The target is Flp, from Hydroidolina.

Target sequence: MTTRDLLSLHETVSRFEGIVEQPCFFLTSLCPDNCGHGGSTAVFAIQEYLNYEKPGEYGDPKSEKYHVRLKDSKEATGLTKERLDLLKSLVIGDIVLLSWNHDYVHKEGCSYPERPITKLVRFEHDTASN

Starting nanobody, numbered sequentially along the chain: QVQLQESGGGLVQPGGSLRLSCAASGFNIELTFMSWVRQAPGEGREWVSAIIVLVNFTYYADSVKGRFTIARDNVKNTLYLLMDSLKSDDTAVYYCARMKRFSPDGEDFSIWGQGTQVTVSS

Modelled complex:
């Protein structure tokens, strides 16, 4: 049984900054998590906040960037097949409608944050000027 | 071919109202950023209003806030400017334009209409 508490809601216009590869490094003797964070991460720079809600005390504030790891589950990322295909088709500089939630997830005796995408739509490029 | 065509301008008394239309062809406005810009005789261009069409999120210059309303109809592929409480200072040629990049109060536009004259005089 899984429940989700909404900590904050973010709706933005954002610019795609690309996909960065994060190698796995051992930073300390306590860093199995650093190896767990390796892989491809898509990065977006927030250009404008259109809506922001924080029902309680613990939600993320308004952000300057949004990151999503491509290898994380569909539930954790909100990357449905359609959204993942769109994301992989983006070119650096593309402008998108990008919305996500900051959720606190309760599943099988564990609790942890997730930041799934809830909307991803690409605005048209203005390449027809030539 | 990509075109914007404004209409609805005319002569009106102070305090009157007008609705400007901007019909787009050759592209869908829904996934774009659109603006109204005006130019009074002998003056530079002045940004009036902008819209993120997909989500109907709107911006206004201080000089028109509360009097003008930008709107869109995605089915008709048309942008509107509803102008109320018109003043002589509003006399200008009004242009609709598609923004080249996302900058709500910017003046970097890739596609312009031909303009429609609005004249407010007693």
């Amino acid at each position: 049984m899984t429940t989700r508490d909404l900590l904050s809601l973010h709706e933005t216009v954002s610019r795609f900054e690309g996909i960065v590869e994060q190698p796995c490094f051992f930073l300390t003797s306590l860093c199995p998590d650093n190896c767990g964070h390796g892989g491809s991460t898509a990065v977006f720079a927030i250009q404008e906040y259109l809506n922001y809600e924080k029902p309680g005390e613990y939600g993320d504030p308004k952000s300057e960037k949004y990151h999503v790891r491509l290898k994380d589950s569909k539930e954790a990322t909100g990357l449905t097949k359609e959204r993942l295909d769109l994301l992989k088709s983006l070119v650096i500089g593309d402008i998108v409608l990008l919305s996500w939630n900051h959720d606190y997830v309760h599943k099988e005796g564990c609790s942890y944050p997730e930041r799934p995408i809830t909307k991803l739509v690409r605005f048209e490029h203005d390449t027809a000027s030539n | 071919q990509v075109q914007l065509q404004e209409s609805g301008g005319g002569l009106v008394q102070p305090g009157g109202s007008l609705r400007l239309s901007c019909a787009a062809s050759g592209f869908n406005i829904e996934l774009t950023f659109m603006s109204w810009v005006r130019q009074a005789p002998g003056e530079g261009r002045e940004w009036v209003s902008a819209i993120i069409v997909l989500v109907n999120f709107t911006y206004y210059a201080d000089s028109v806030k509360g009097r003008f309303t930008i709107a869109r109809d995605n089915v008709k592929n048309t942008l509107y400017l509803l102008m109320d409480s018109l003043k002589s200072d509003d006399t200008a040629v009004y242009y609709c334009a598609r923004m080249k990049r996302f900058s709500p109060d910017g003046e970097d536009f890739s596609i312009w209409g031909q303009g429609t004259q609005v004249t407010v005089s007693s």

All structures and binding changes described here are computational predictions, not experimental observations.

## Design 1: Y59S + R98H + S110K

In the starting nanobody, our first parent sequence, Y59 hydrogen-bonds to target E48, while R98 forms a salt bridge and S110 a hydrogen bond with target D126. In the presence of these swaps, predicted binding appears greatly diminished. No reliable pose emerges, possibly because two acidic target residues lose their partners at once.

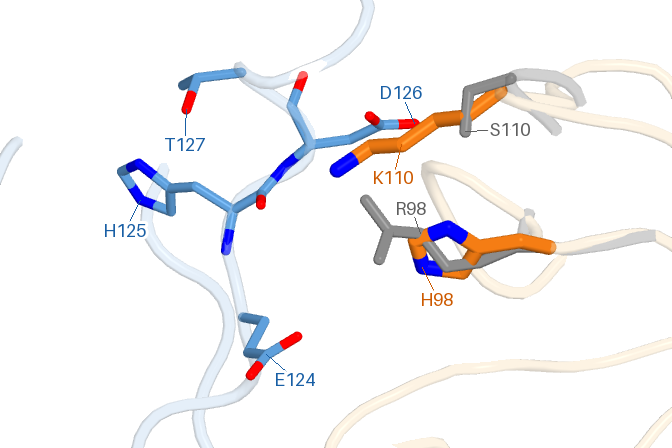
S110K and R98H overlaid on the parent pose near target E124 and D126, with old side chains gray, new ones orange and target residues blue. In every panel, a dashed line is a polar contact in that particular model; the text goes by what most predictions agree on, which may be fewer bonds.

## Design 2: L54K + V55F + F57L

In CDR2, L54 rests against target L97, V121 and F123, V55 against target L97, and F57 against target L50. Adding these swaps should make binding far weaker. The new contacts are uncertain, but pushing a charged lysine into a hydrophobic patch is a plausible cost.

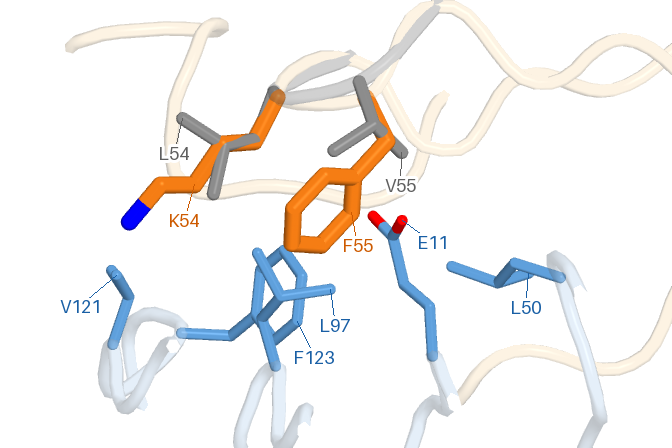
V55F and L54K overlaid on the parent pose near target L97, V121 and F123.

## Design 3: F33V + Y59H + F102Y

F33 touches target I95 and F123, Y59 meets target E48, and F102 lies against target V13, Q47 and E48. With all three replaced, the binder is predicted to fall far below the parent sequence. It has no dependable pose, perhaps because too much aromatic packing changes together.

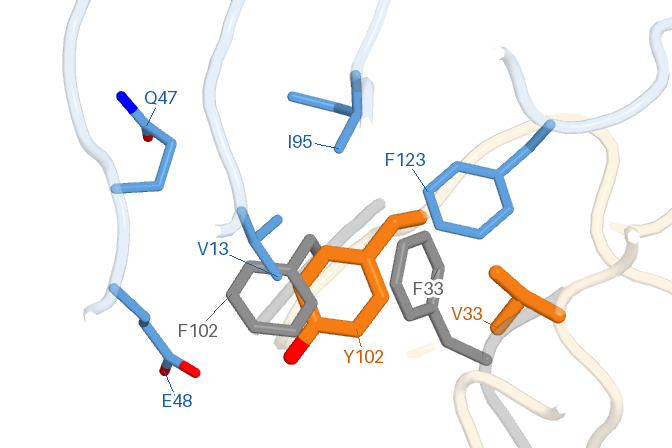
F102Y and F33V with target V13, Q47, E48, I95 and F123.

## Design 4: K100R + E107L + S110D

K100 grazes target D126, S110 hydrogen-bonds to it, and E107 has no stable contact. Swapping in this trio is expected to leave a much weaker binder. The complex cannot be placed with confidence, though repulsion between the new aspartate and target D126 is a reasonable suspect.

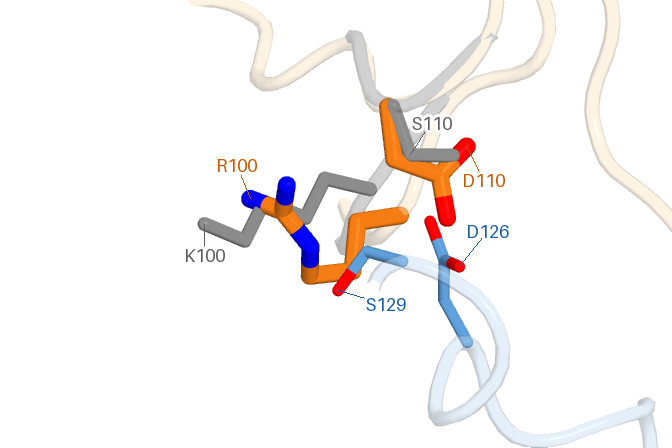
K100R and S110D overlaid on the parent pose near target D126 and S129.

## Design 5: L31K + K100R + E107L

L31, in CDR1, leans on target E124 and shares a backbone hydrogen bond with it. K100 and E107 make little or no contact. With these swaps present, predicted binding appears enhanced, and this becomes the parent sequence.

K31 keeps the backbone bond and now packs against target V121, while R100 and L107 remain peripheral. Added positive charge may suit the acidic residues around the site, although no single swap can take the credit. Since design 4 also contains K100R + E107L, S110D looks like its main problem.

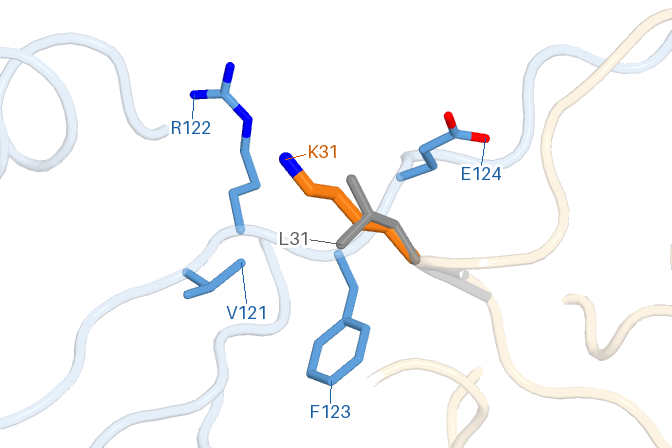
L31K beside target V121, R122, F123 and E124.

## Design 6: K31L + R101G + S103N

K31 contacts target V121 and E124, whereas R101 and S103 in CDR3 have no lasting partner. Adding these swaps should weaken binding. L31 keeps the backbone bond but shifts its packing back to target E124, and binder L54 loses touch with target L97. Position 31 is the likeliest cause, as the only edited site in steady contact.

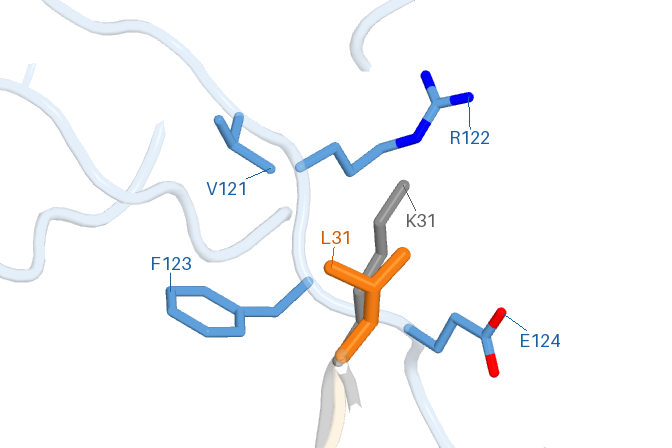
K31L beside target V121, R122, F123 and E124.

## Design 7: L54F + F57L + I111Y

L54 and F57 cover the target's hydrophobic surface from F123 to L50, and I111 just brushes target N130. With these swaps in place, the modelled binder badly underperforms the parent sequence. No trustworthy pose results. Both CDR2 replacements are still hydrophobic, so shape may matter as well as greasiness.

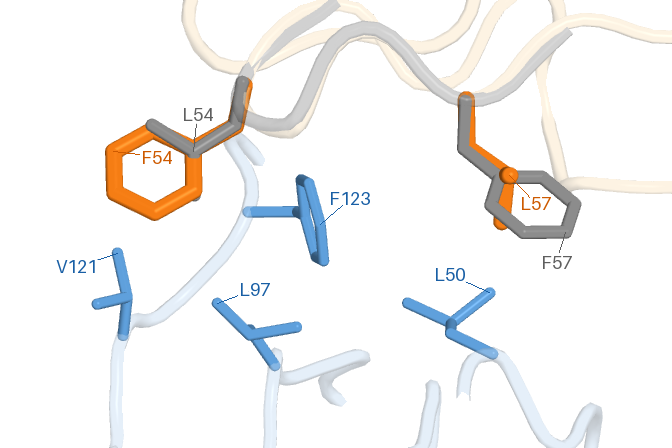
L54F and F57L overlaid on the parent pose near target L50, L97, V121 and F123.

## Design 8: S103N

S103 sits in CDR3 without a steady hold on the target. Swapping in asparagine is predicted to leave an about equally good binder, and the parent sequence stays. N103 finds no partner either, so it probably contributes little to the loss in design 6.

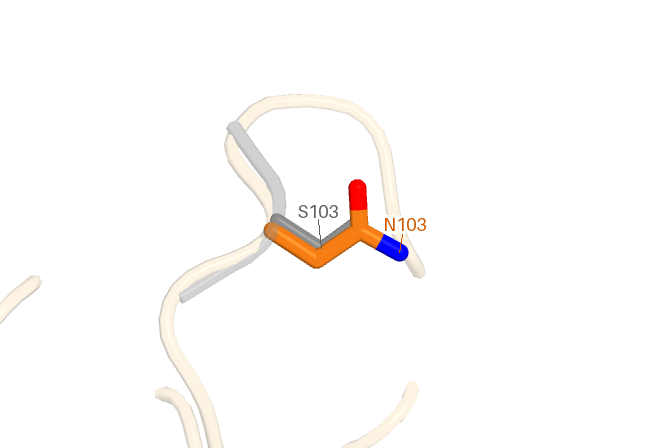
S103N, with no target residue close enough to draw.

## Design 9: F57R

The ring of F57 lies against target L50. In the presence of F57R, computed binding appears diminished. Arginine still touches target L50 and adds a hydrogen bond to its backbone, while binder K31 gains packing against target E124. These extra contacts may not repay the cost of pulling a flexible, charged side chain out of water.

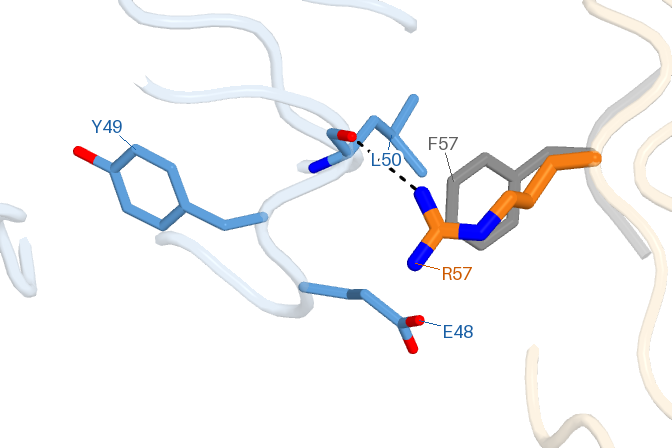
F57R beside target E48, Y49 and L50.

## Design 10: R101G

R101 is another CDR3 residue with no persistent target contact. Adding R101G should make little difference to binding, and it is not carried forward. Glycine also makes no steady contact, though binder R100 settles against target D126. With both of its companions neutral alone, K31L is the best explanation for design 6.

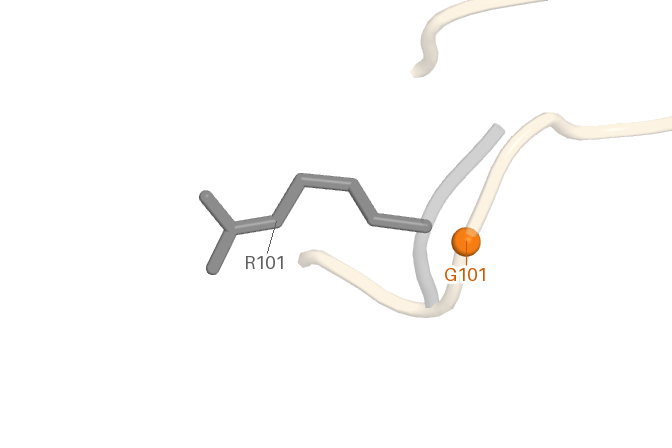
R101G, with no target residue within drawing range.

## Design 11: F57R + R100K + S103N

F57 covers target L50, R100 skims target D126, and S103 has no regular partner. With these swaps in place, the binder is predicted to trail the parent sequence.

R57 repeats its contacts from design 9 and adds a salt bridge to target E48. K100 has no stable contact, while binder R98 gains packing against target D126. Even with a salt bridge, arginine seems a poor substitute for the ring.

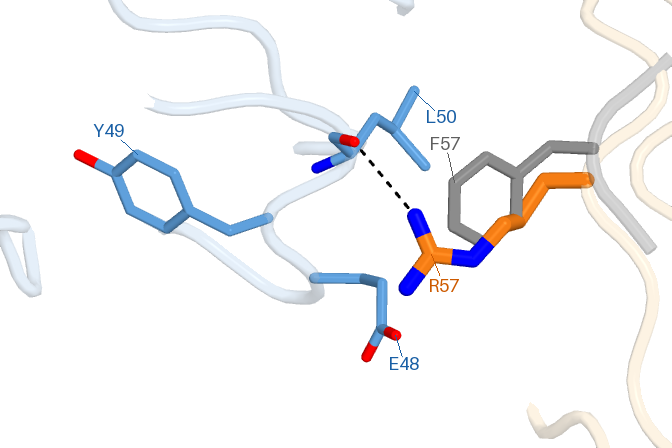
F57R with target E48, Y49 and L50.

## Design 12: D105K

D105, in CDR3, makes no sustained contact with the target. Swapping in lysine is expected to give a stronger binder, which becomes the parent sequence. K105 has no steady partner either, so contacts do not explain the gain. Longer-range attraction to the target's acidic residues, or a change in the loop's preferred shape, could be responsible.

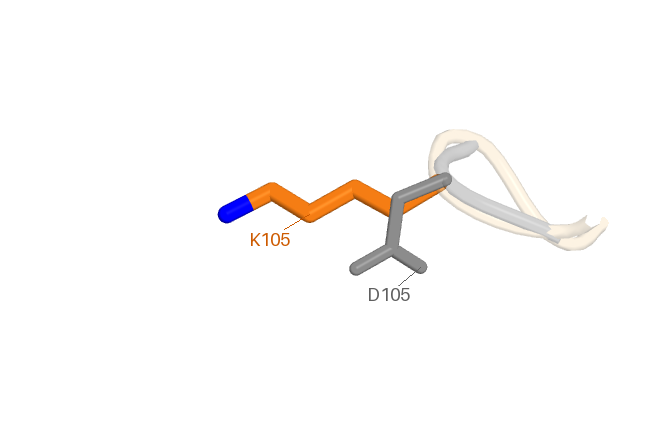
D105K, with no target residue near enough to show.

## Design 13: K31L + T32S + F57Y

K31 engages target V121 and E124, T32 lightly touches target F123 and E124, and F57 sits on target L50. In the presence of these swaps, predicted binding drops sharply. The pose is unresolved. K31L is already suspect, but losing a methyl group at 32 or adding a hydroxyl at 57 may deepen the loss.

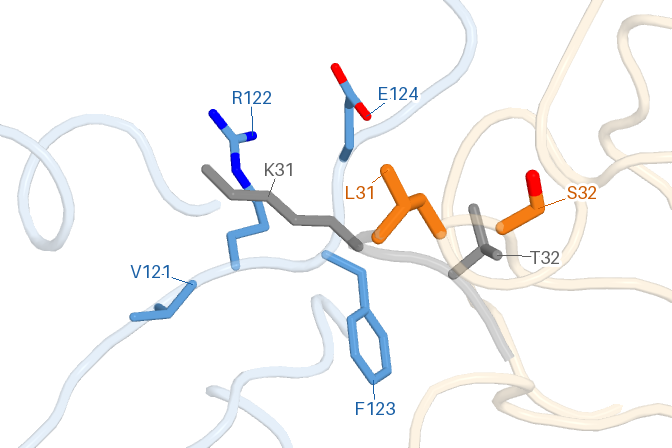
K31L and T32S near target V121, F123 and E124.

## Design 14: L54Y + F57P + Y59F

L54 and F57 supply hydrophobic packing in CDR2, and Y59 hydrogen-bonds to target E48. Adding these swaps should make binding much weaker. There is no reliable pose, but each has a possible cost: tyrosine is bulkier than leucine, proline constrains the backbone, and phenylalanine lacks tyrosine's hydroxyl.

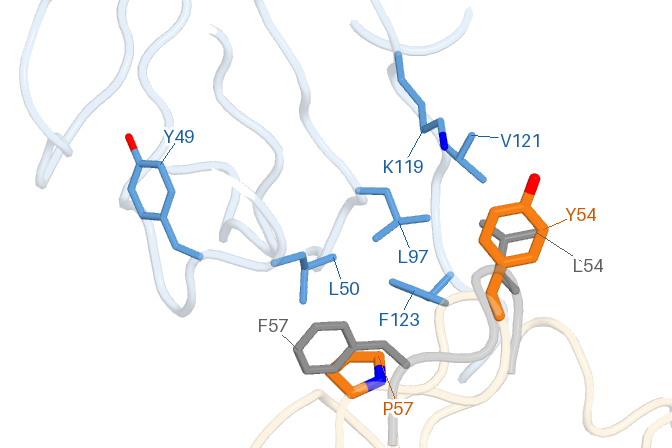
L54Y and F57P near target L50, L97, V121 and F123.

## Design 15: T32R + R98L + M99Y

In the current parent sequence, T32 only grazes target F123 and E124, R98 target E124, and M99 target D126. With these swaps in place, the modelled binder falls far short of its parent. Its placement is uncertain. Such light contacts hardly explain the drop, so these residues may help shape the binding loops.

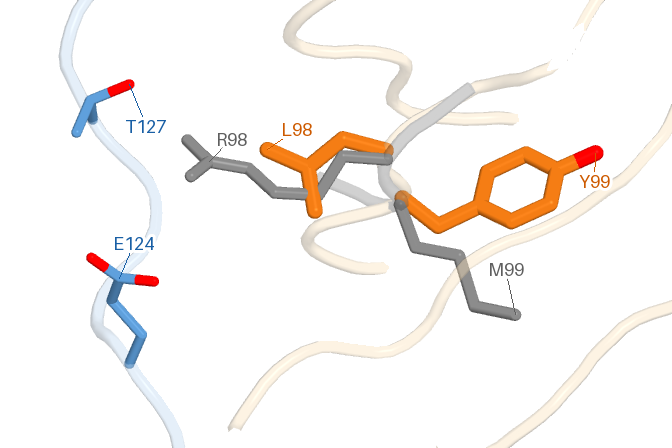
R98L and M99Y overlaid on the parent pose near target E124 and T127.

## Design 16: K31L + T32S + R100K

K31 meets target V121 and E124, while T32 and R100 touch the target only faintly. Swapping in this set is predicted to leave a far weaker binder. No clear pose emerges. Design 13 shares K31L + T32S and fares similarly, which casts suspicion on that CDR1 pair.

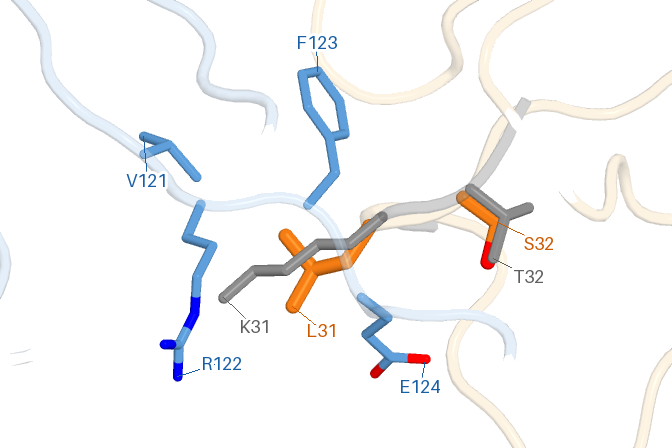
K31L and T32S beside target V121, R122, F123 and E124.

## Design 17: L54Y + R98Y + R100H

L54 nestles against target L97, V121 and F123, while R98 and R100 brush target E124 and D126, respectively. With these swaps present, computed binding appears severely diminished. Without a dependable pose, crowding at 54 and the loss of two positive charges both remain possible causes.

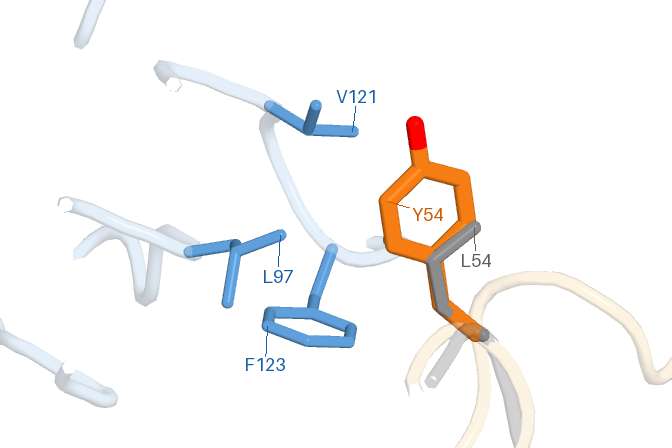
L54Y overlaid on the parent pose near target L97, V121 and F123.

## Design 18: R98E

R98, at the base of CDR3, makes only glancing contact with target E124. Adding R98E alone should make binding far weaker. The new contacts cannot be assigned, but glutamate may repel target E124 and D126, or arginine may be needed to support the loop.

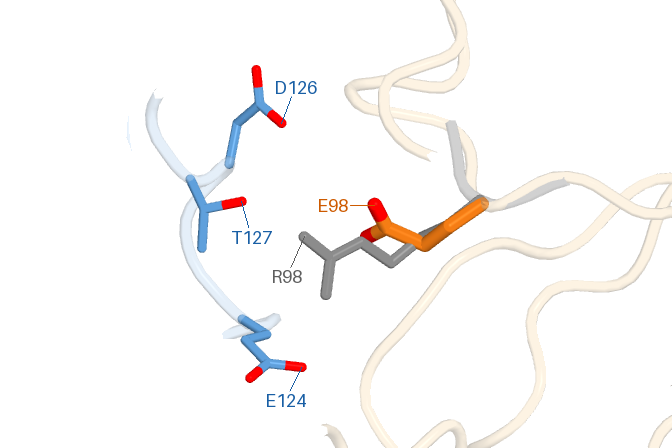
R98E overlaid on the parent pose near target E124, D126 and T127.

## What the predictions favor

The best sequence is design 12, which carries L31K + K100R + D105K + E107L and is predicted to bind far better than the start, with a confidently modelled interface.

Final sequence: QVQLQESGGGLVQPGGSLRLSCAASGFNIEKTFMSWVRQAPGEGREWVSAIIVLVNFTYYADSVKGRFTIARDNVKNTLYLLMDSLKSDDTAVYYCARMRRFSPKGLDFSIWGQGTQVTVSS

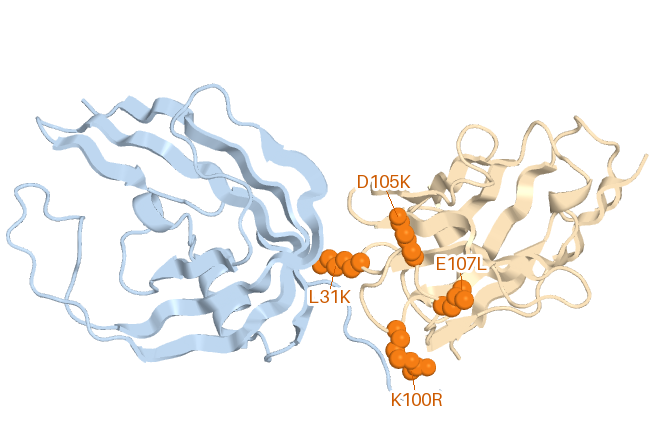
The final complex, with the target pale blue, the binder pale orange and side chains that differ from the start as orange spheres.

The predictions favor a closely fitted hydrophobic core. Binder F33, I52, L54 and V55 cover target I95, L97, V121 and F123, with aromatic F57 on target L50 and F102 on target V13, Q47 and E48. Hydrogen bonds flank this core, from binder Y59 to target E48, from S110 to target D126, and from the backbone of position 31 to target E124.

Around those contacts, the predictions favor positive charge in particular places: arginine at 98, lysine at 105 and probably lysine at 31. Positions 101 and 103 tolerate the swaps tried. They disfavor arginine at 57, glutamate at 98 and probably aspartate at 110. Bulky or charged replacements for L54, and changes to T32, also look risky, though that evidence comes only from combined swaps.